Side-chain requirements for a nanobody against a Cupriavidus GntR regulator

The surface covered by the nanobody was a largely hydrophobic stretch of β-strands, bordered by an N-terminal helix and a C-terminal loop, on a GntR family transcriptional regulator from Cupriavidus. Nothing was tested at the bench; all structures and effects on binding were computed.

Target sequence: MAARLDNFSELARRRGMTPASERVAFERRRATTQEAAALALPDADEIVRLTRLRKADGQIFWMDVTTLALAVLPDASAIGESLYAYLERIGKPVLRVTEKLRAIVATEELAARLGIEPGEPLLHIRRTGYTHDDQPVELTDAYYLNDFYELTP

Starting nanobody: EVQLVESGGGLVQPGGSLRLSCAASGRTDSVVLYGWFRQAPGKGRELVASIIVPFGRTYYPDSVEGRFTISRDNAKRMVYLQMNSLRAEDTAVYYCAAAEFLGFFLFRFYWGQGTQVTVSS

Residues were numbered sequentially along each chain, without an antibody scheme. Initially, binder L33, F37, L47, I52 and Y59 lay along the target strand running from L101 to V105. In CDR3, F104 and F105 met target helix residues F8 and L11, while F107 and F109 covered the area around target L123. Each mutant carried one or more swaps in the incumbent, the best binder up to that point.

1. R57->D, in CDR2, increased predicted affinity and was carried forward. The arginine had only grazed target E99, and the aspartate made no lasting contact. Binder L33 and F37 also lost their packing on target L101 and A103, respectively, so the contacts did not explain the gain.

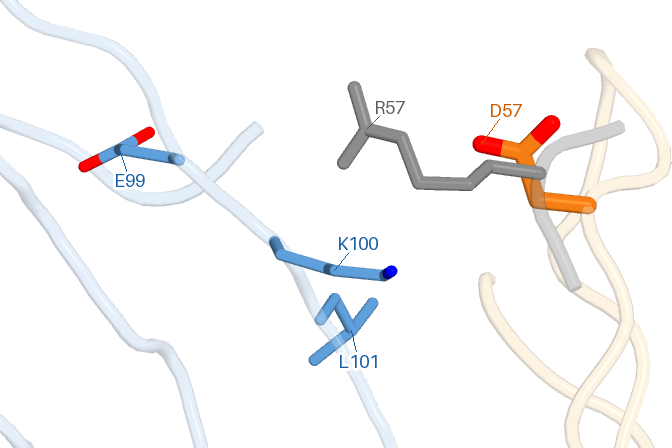
R57->D near target E99, K100 and L101, with the old side chain gray, the new one orange and target residues blue. Dashes in these pictures mark polar contacts in a single prediction; the text follows the consensus of the predictions, so the two can differ.

2. With V32->M, S50->A and F109->Y, the mutant greatly underperformed the incumbent in silico and could not be placed reliably. Binder V32 and S50 had been marginal, whereas F109 had rested on target P121, L122, L123 and N146. A hydroxyl may have suited that mostly nonpolar site poorly, although its effect was not isolated.

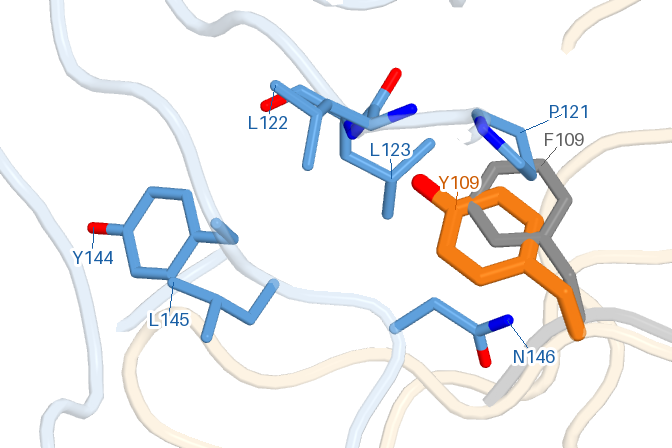
F109->Y laid onto the earlier pose, near target P121, L122, L123 and N146.

3. The CDR3 swaps L106->V, F107->Y and F109->E were predicted to destabilize the complex severely. No dependable binding mode emerged. The original side chains had covered target F61, L151, Y144 and P121 to L123, so shortening one and making the others more polar plausibly undermined a broad hydrophobic contact.

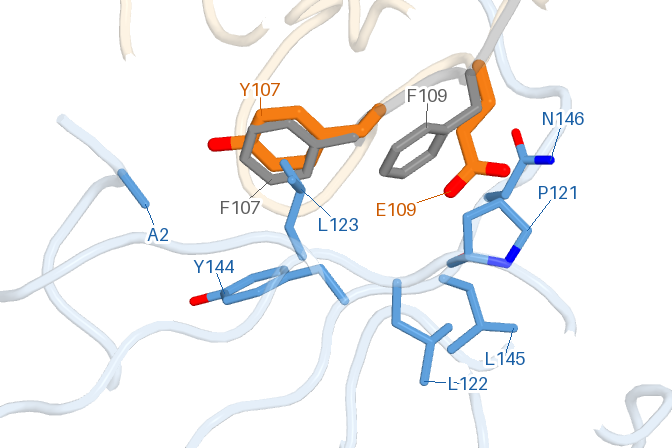
F107->Y and F109->E laid onto the earlier pose, near target P121, L123 and Y144.

4. Predicted affinity decreased sharply with I52->Y, Y59->W and F104->K, and the binder's position became uncertain. Binder I52 had touched target L101, Y59 had hydrogen-bonded to target R102, and F104 had nestled among target F8, L11, A12, R15, M17 and F61. Either crowding in CDR2 or a positive charge near target R15 could have been responsible.

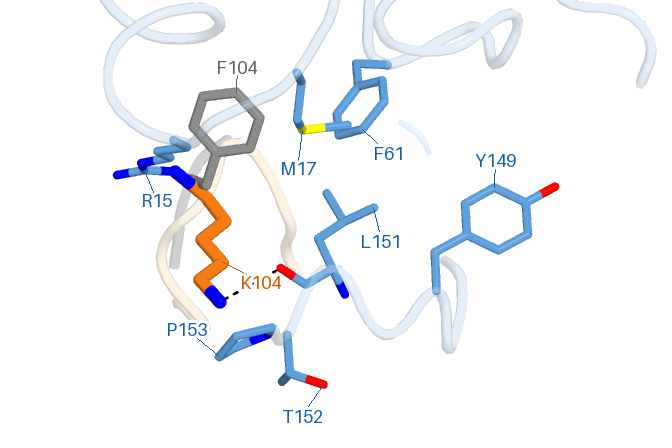
F104->K with target R15, M17 and F61.

5. L106->I, in CDR3, left predicted affinity essentially unchanged and was not retained. Isoleucine preserved the contacts with target F61 and L151 and added D147, while binder R108 traded packing on target F148 for a salt bridge with D147. The site appeared to accept either aliphatic isomer.

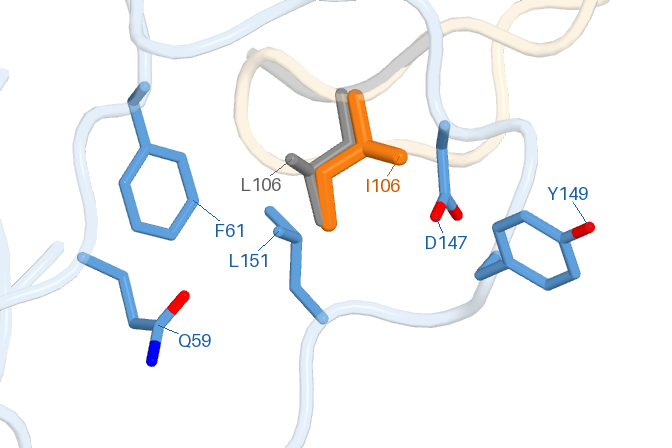
L106->I beside target F61, D147 and L151.

6. Under L33->W, G103->L and F104->E, the modelled interface deteriorated drastically, leaving no trustworthy pose. Binder L33 had sat against target R102 and A103, where tryptophan may have been too large, and binder G103 had lacked a steady partner. Glutamate at 104 would also have been costly to bury against target F8 and L11.

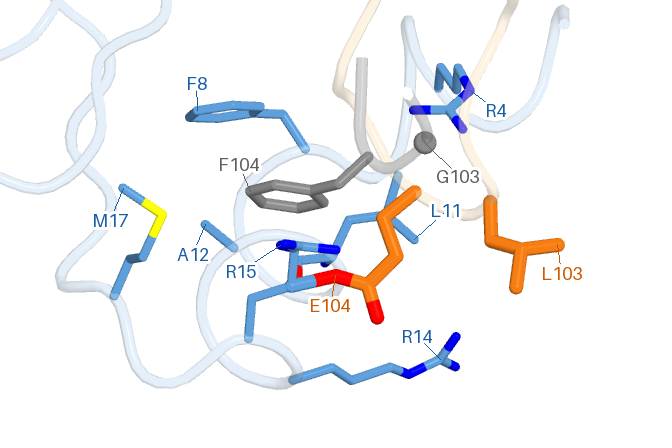
F104->E and G103->L with target F8, L11 and R15.

7. The mutant carrying F104->A and R108->T underperformed in silico. Alanine gave up the ring's helix contacts and reached only target W62, while threonine lost the arginine's packing on target F148. Binder F105 and L106 also shed aromatic partners, and new contacts from binder F101 to target L123 and Y144 apparently did not compensate.

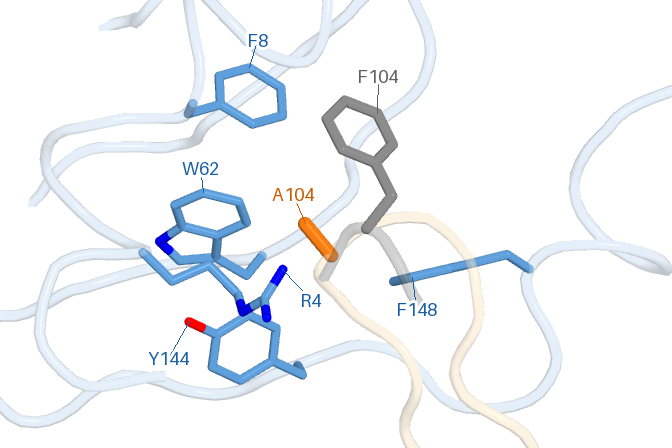
F104->A near target F8, W62 and Y144, with the old binder laid onto the new pose.

8. V32->I and F107->Q together decreased predicted affinity. The CDR1 isoleucine packed more fully on target L101 and L123, and the glutamine stayed against target L123 and Y144, with a main-chain hydrogen bond to D147. The binder shifted, however, and its F104 left target A12, R15 and M17. That movement, or an amide's poorer match to a hydrophobic surface, may have explained the loss.

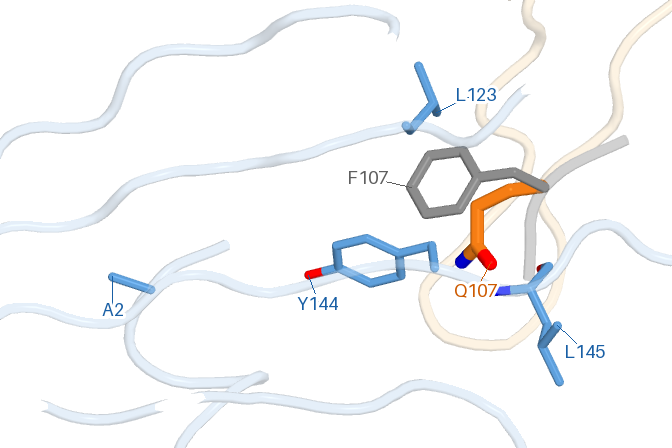
F107->Q beside target L123 and Y144.

9. Combining V32->W, A99->H and F104->I was predicted to destabilize the complex greatly, and no reliable arrangement was found. Binder A99 had lain against target L123, with V32 close by, so two new rings may have overfilled that space. Isoleucine may also have failed to replace the broad contact of binder F104 with the helix.

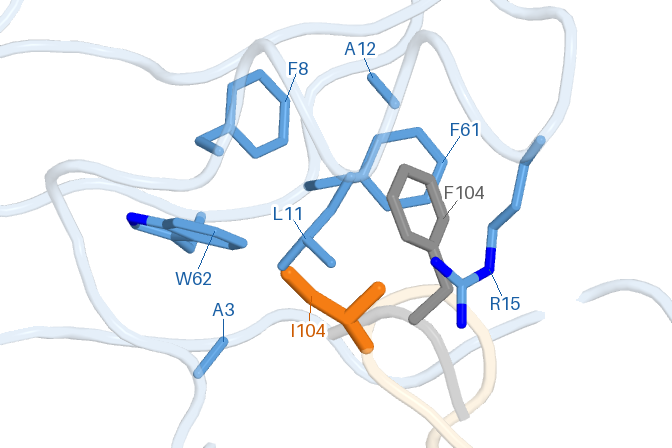
F104->I with target F8, L11, F61 and W62.

10. With G103->A, F104->P and F105->G, the mutant performed on a par with the incumbent in silico and was not adopted. The extensive packing of both rings disappeared: proline met target N7, while glycine and alanine merely brushed the surface. The pose shifted, bringing binder V32 and F101 onto target M1 and binder L102 onto target D147, which possibly offset the loss.

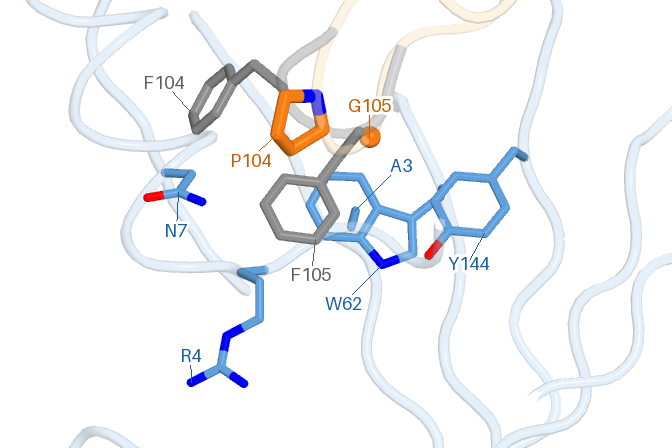
F104->P and F105->G near target A3, N7 and W62, with the old binder laid onto the new pose.

11. I52->V, A99->V and R108->K improved the modelled interface, and this mutant became the incumbent. Binder V52 and V99 kept their respective partners, target L101 and L123, while the lysine gave up target F148. Binder L33 regained target L101 and F37 regained target A103, though L33 and F109 each lost other packing. A better fit along the strands was plausible, but no single swap could be credited.

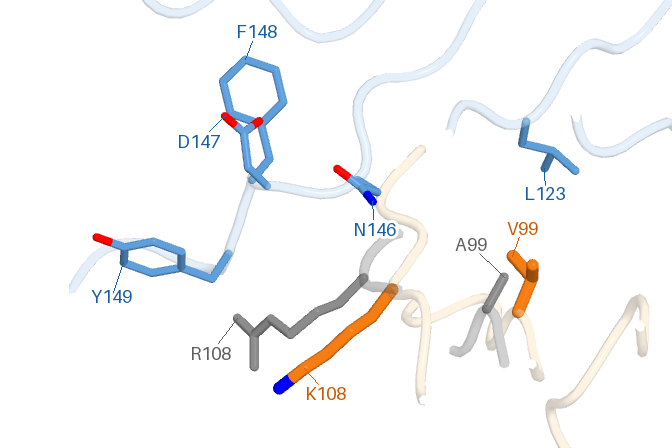
R108->K and A99->V with target L123, N146 and F148.

12. S30->N, G56->D and L106->I were predicted to stabilize the complex, and all three were kept. Binder positions 30 in CDR1 and 56 in CDR2 had no persistent contact before or after, and isoleucine touched target F61 and F148 just as leucine had. The contacts offered no explanation, and L106->I alone had been neutral in an earlier background.

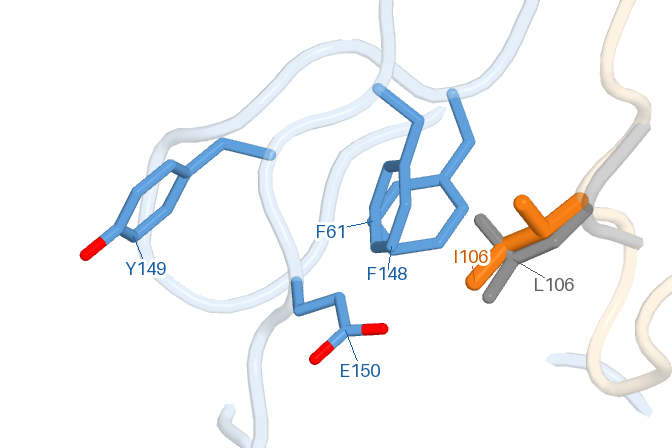
L106->I beside target F61 and F148.

13. After Y59->D, F104->Y and F109->G, predicted affinity decreased steeply. The aspartate formed a salt bridge with target R102, but the tyrosine held none of the former helix contacts, and the glycine vacated target A103, P121 and L122. The new charge pair seemed unable to repay the loss of two aromatic anchors.

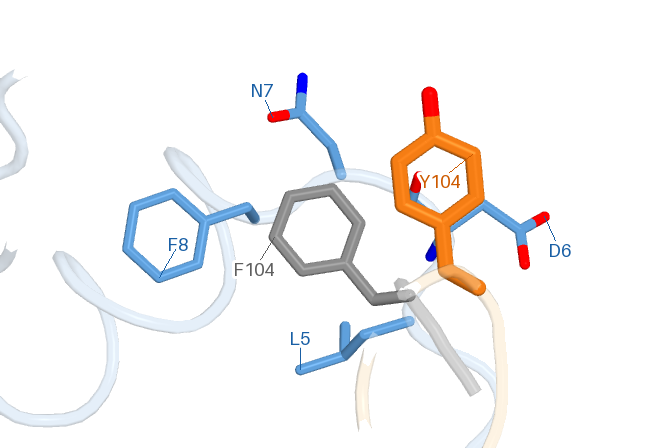
F104->Y near target L5, D6, N7 and F8, with the old binder laid onto the new pose.

14. The combination of F104->Y, I106->L and F109->H underperformed by a wide margin in silico. Tyrosine retained only target L11, while leucine still reached target F61. Histidine hydrogen-bonded to target N146 but lost target A103 and P121, suggesting that more polar rings were poor substitutes for phenylalanine at one or both sites.

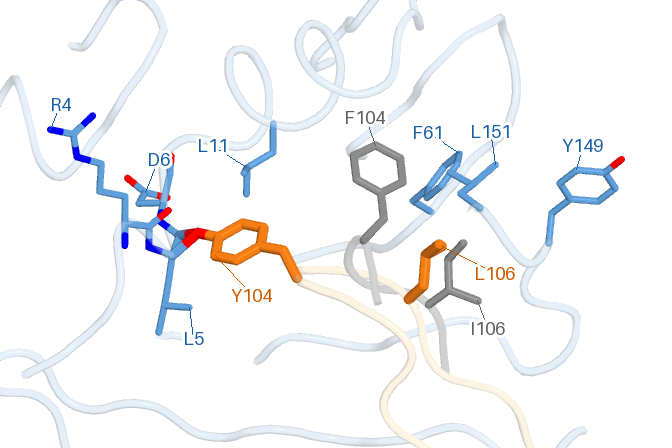
F104->Y and I106->L with target L11, F61 and L151.

15. The modelled interface deteriorated severely with F104->R, I106->Q and F107->D. Arginine kept only target L11, and glutamine left target F61, hydrogen-bonding instead to the backbone of target Y149. Aspartate made a main-chain hydrogen bond with target D147 but lost Y144 and set a charge against L123. These polar contacts probably could not replace the nonpolar burial.

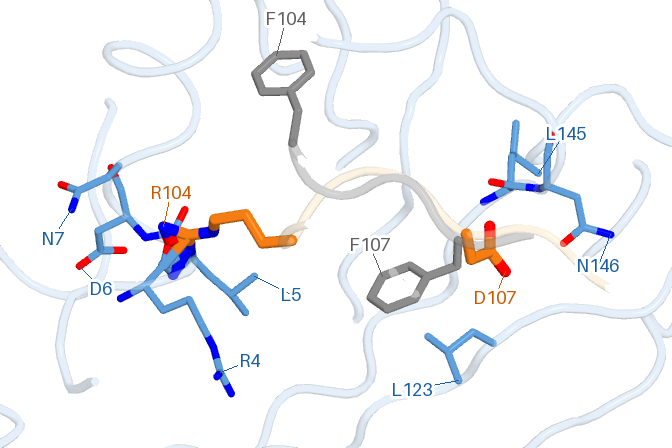
F104->R and F107->D near target R4, L123 and N146, with the old binder laid onto the new pose.

16. L33->M, F104->S and K108->R were predicted to destabilize the complex. Methionine added target A103 to the CDR1 contacts, and arginine formed salt bridges with target D147 and E150. Serine, however, only skimmed the helix, and the missing ring probably outweighed these gains, even though binder F105 took over target A12 and F61.

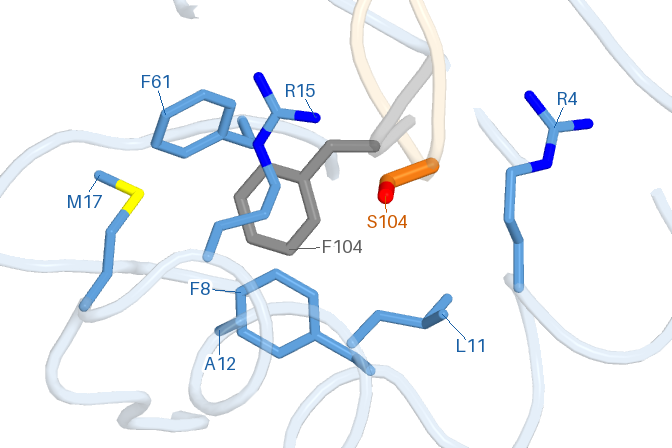
F104->S with target R4, F8, L11 and R15.

17. The mutant bearing F104->P and F105->G outperformed the incumbent in silico and replaced it. Proline rested on target N7 and F8, while glycine lightly touched target A3, F61, W62 and Y144. As in mutant 10, binder V32 gained target M1 and binder L102 gained target D147. Proline followed by glycine favors tight turns, so a reshaped loop may have more than repaid the lost aromatic packing. The earlier neutral result could have reflected either G103->A or the absence of the swaps adopted since.

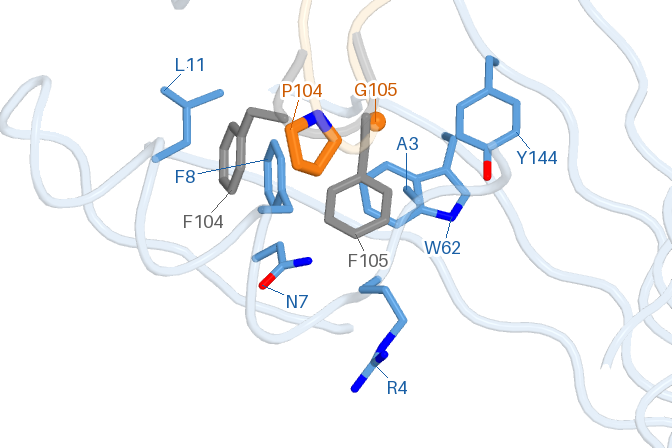
F104->P and F105->G near target N7, F8 and W62, with the old binder laid onto the new pose.

Mutant 17 was the best design overall. It far outperformed the starting nanobody in silico, and its interface was predicted with confidence. It carried S30->N, I52->V, G56->D, R57->D, A99->V, F104->P, F105->G, L106->I and R108->K.

Final nanobody: EVQLVESGGGLVQPGGSLRLSCAASGRTDNVVLYGWFRQAPGKGRELVASIVVPFDDTYYPDSVEGRFTISRDNAKRMVYLQMNSLRAEDTAVYYCAAVEFLGPGIFKFYWGQGTQVTVSS

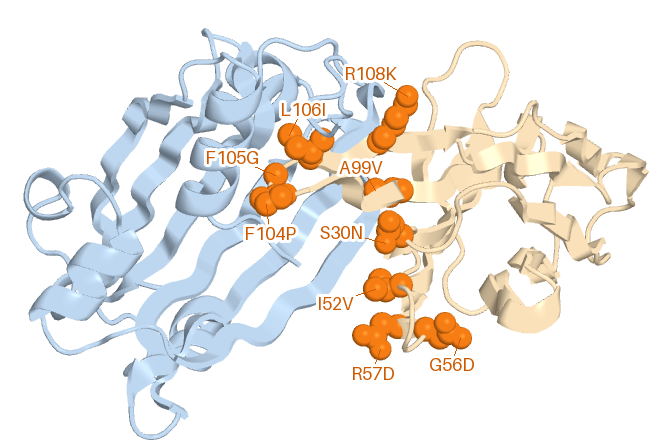
The final complex, with the target pale blue, the binder pale orange and side chains that differ from the start as orange spheres.

The predictions favored a binder that covered the target's strands with nonpolar side chains. Binder F107 lay on target L123 and Y144, and binder F109 on target P121 and L122, with backbone hydrogen bonds to target D147 and N146, respectively. Every mutant that replaced either phenylalanine fared worse, although always alongside other swaps. Around them, the favored design placed modest aliphatic residues at binder positions 32, 33, 52 and 99 against target L101, A103 and L123, and either leucine or isoleucine served at 106 against target F61. Binder Y59 and framework residues F37, L47 and W111 completed the contact.

At the target helix, the predictions supported either paired phenylalanines at binder 104 and 105 or a proline and glycine pair, the latter being preferred in the final background. Every mutant that changed F104 while keeping F105 did worse, though none isolated that swap. The predictions also appeared to disfavor large rings at binder 32, 33, 52 or 99, polar residues at 107 and 109, and salt bridges or hydrogen bonds gained at the expense of hydrophobic packing.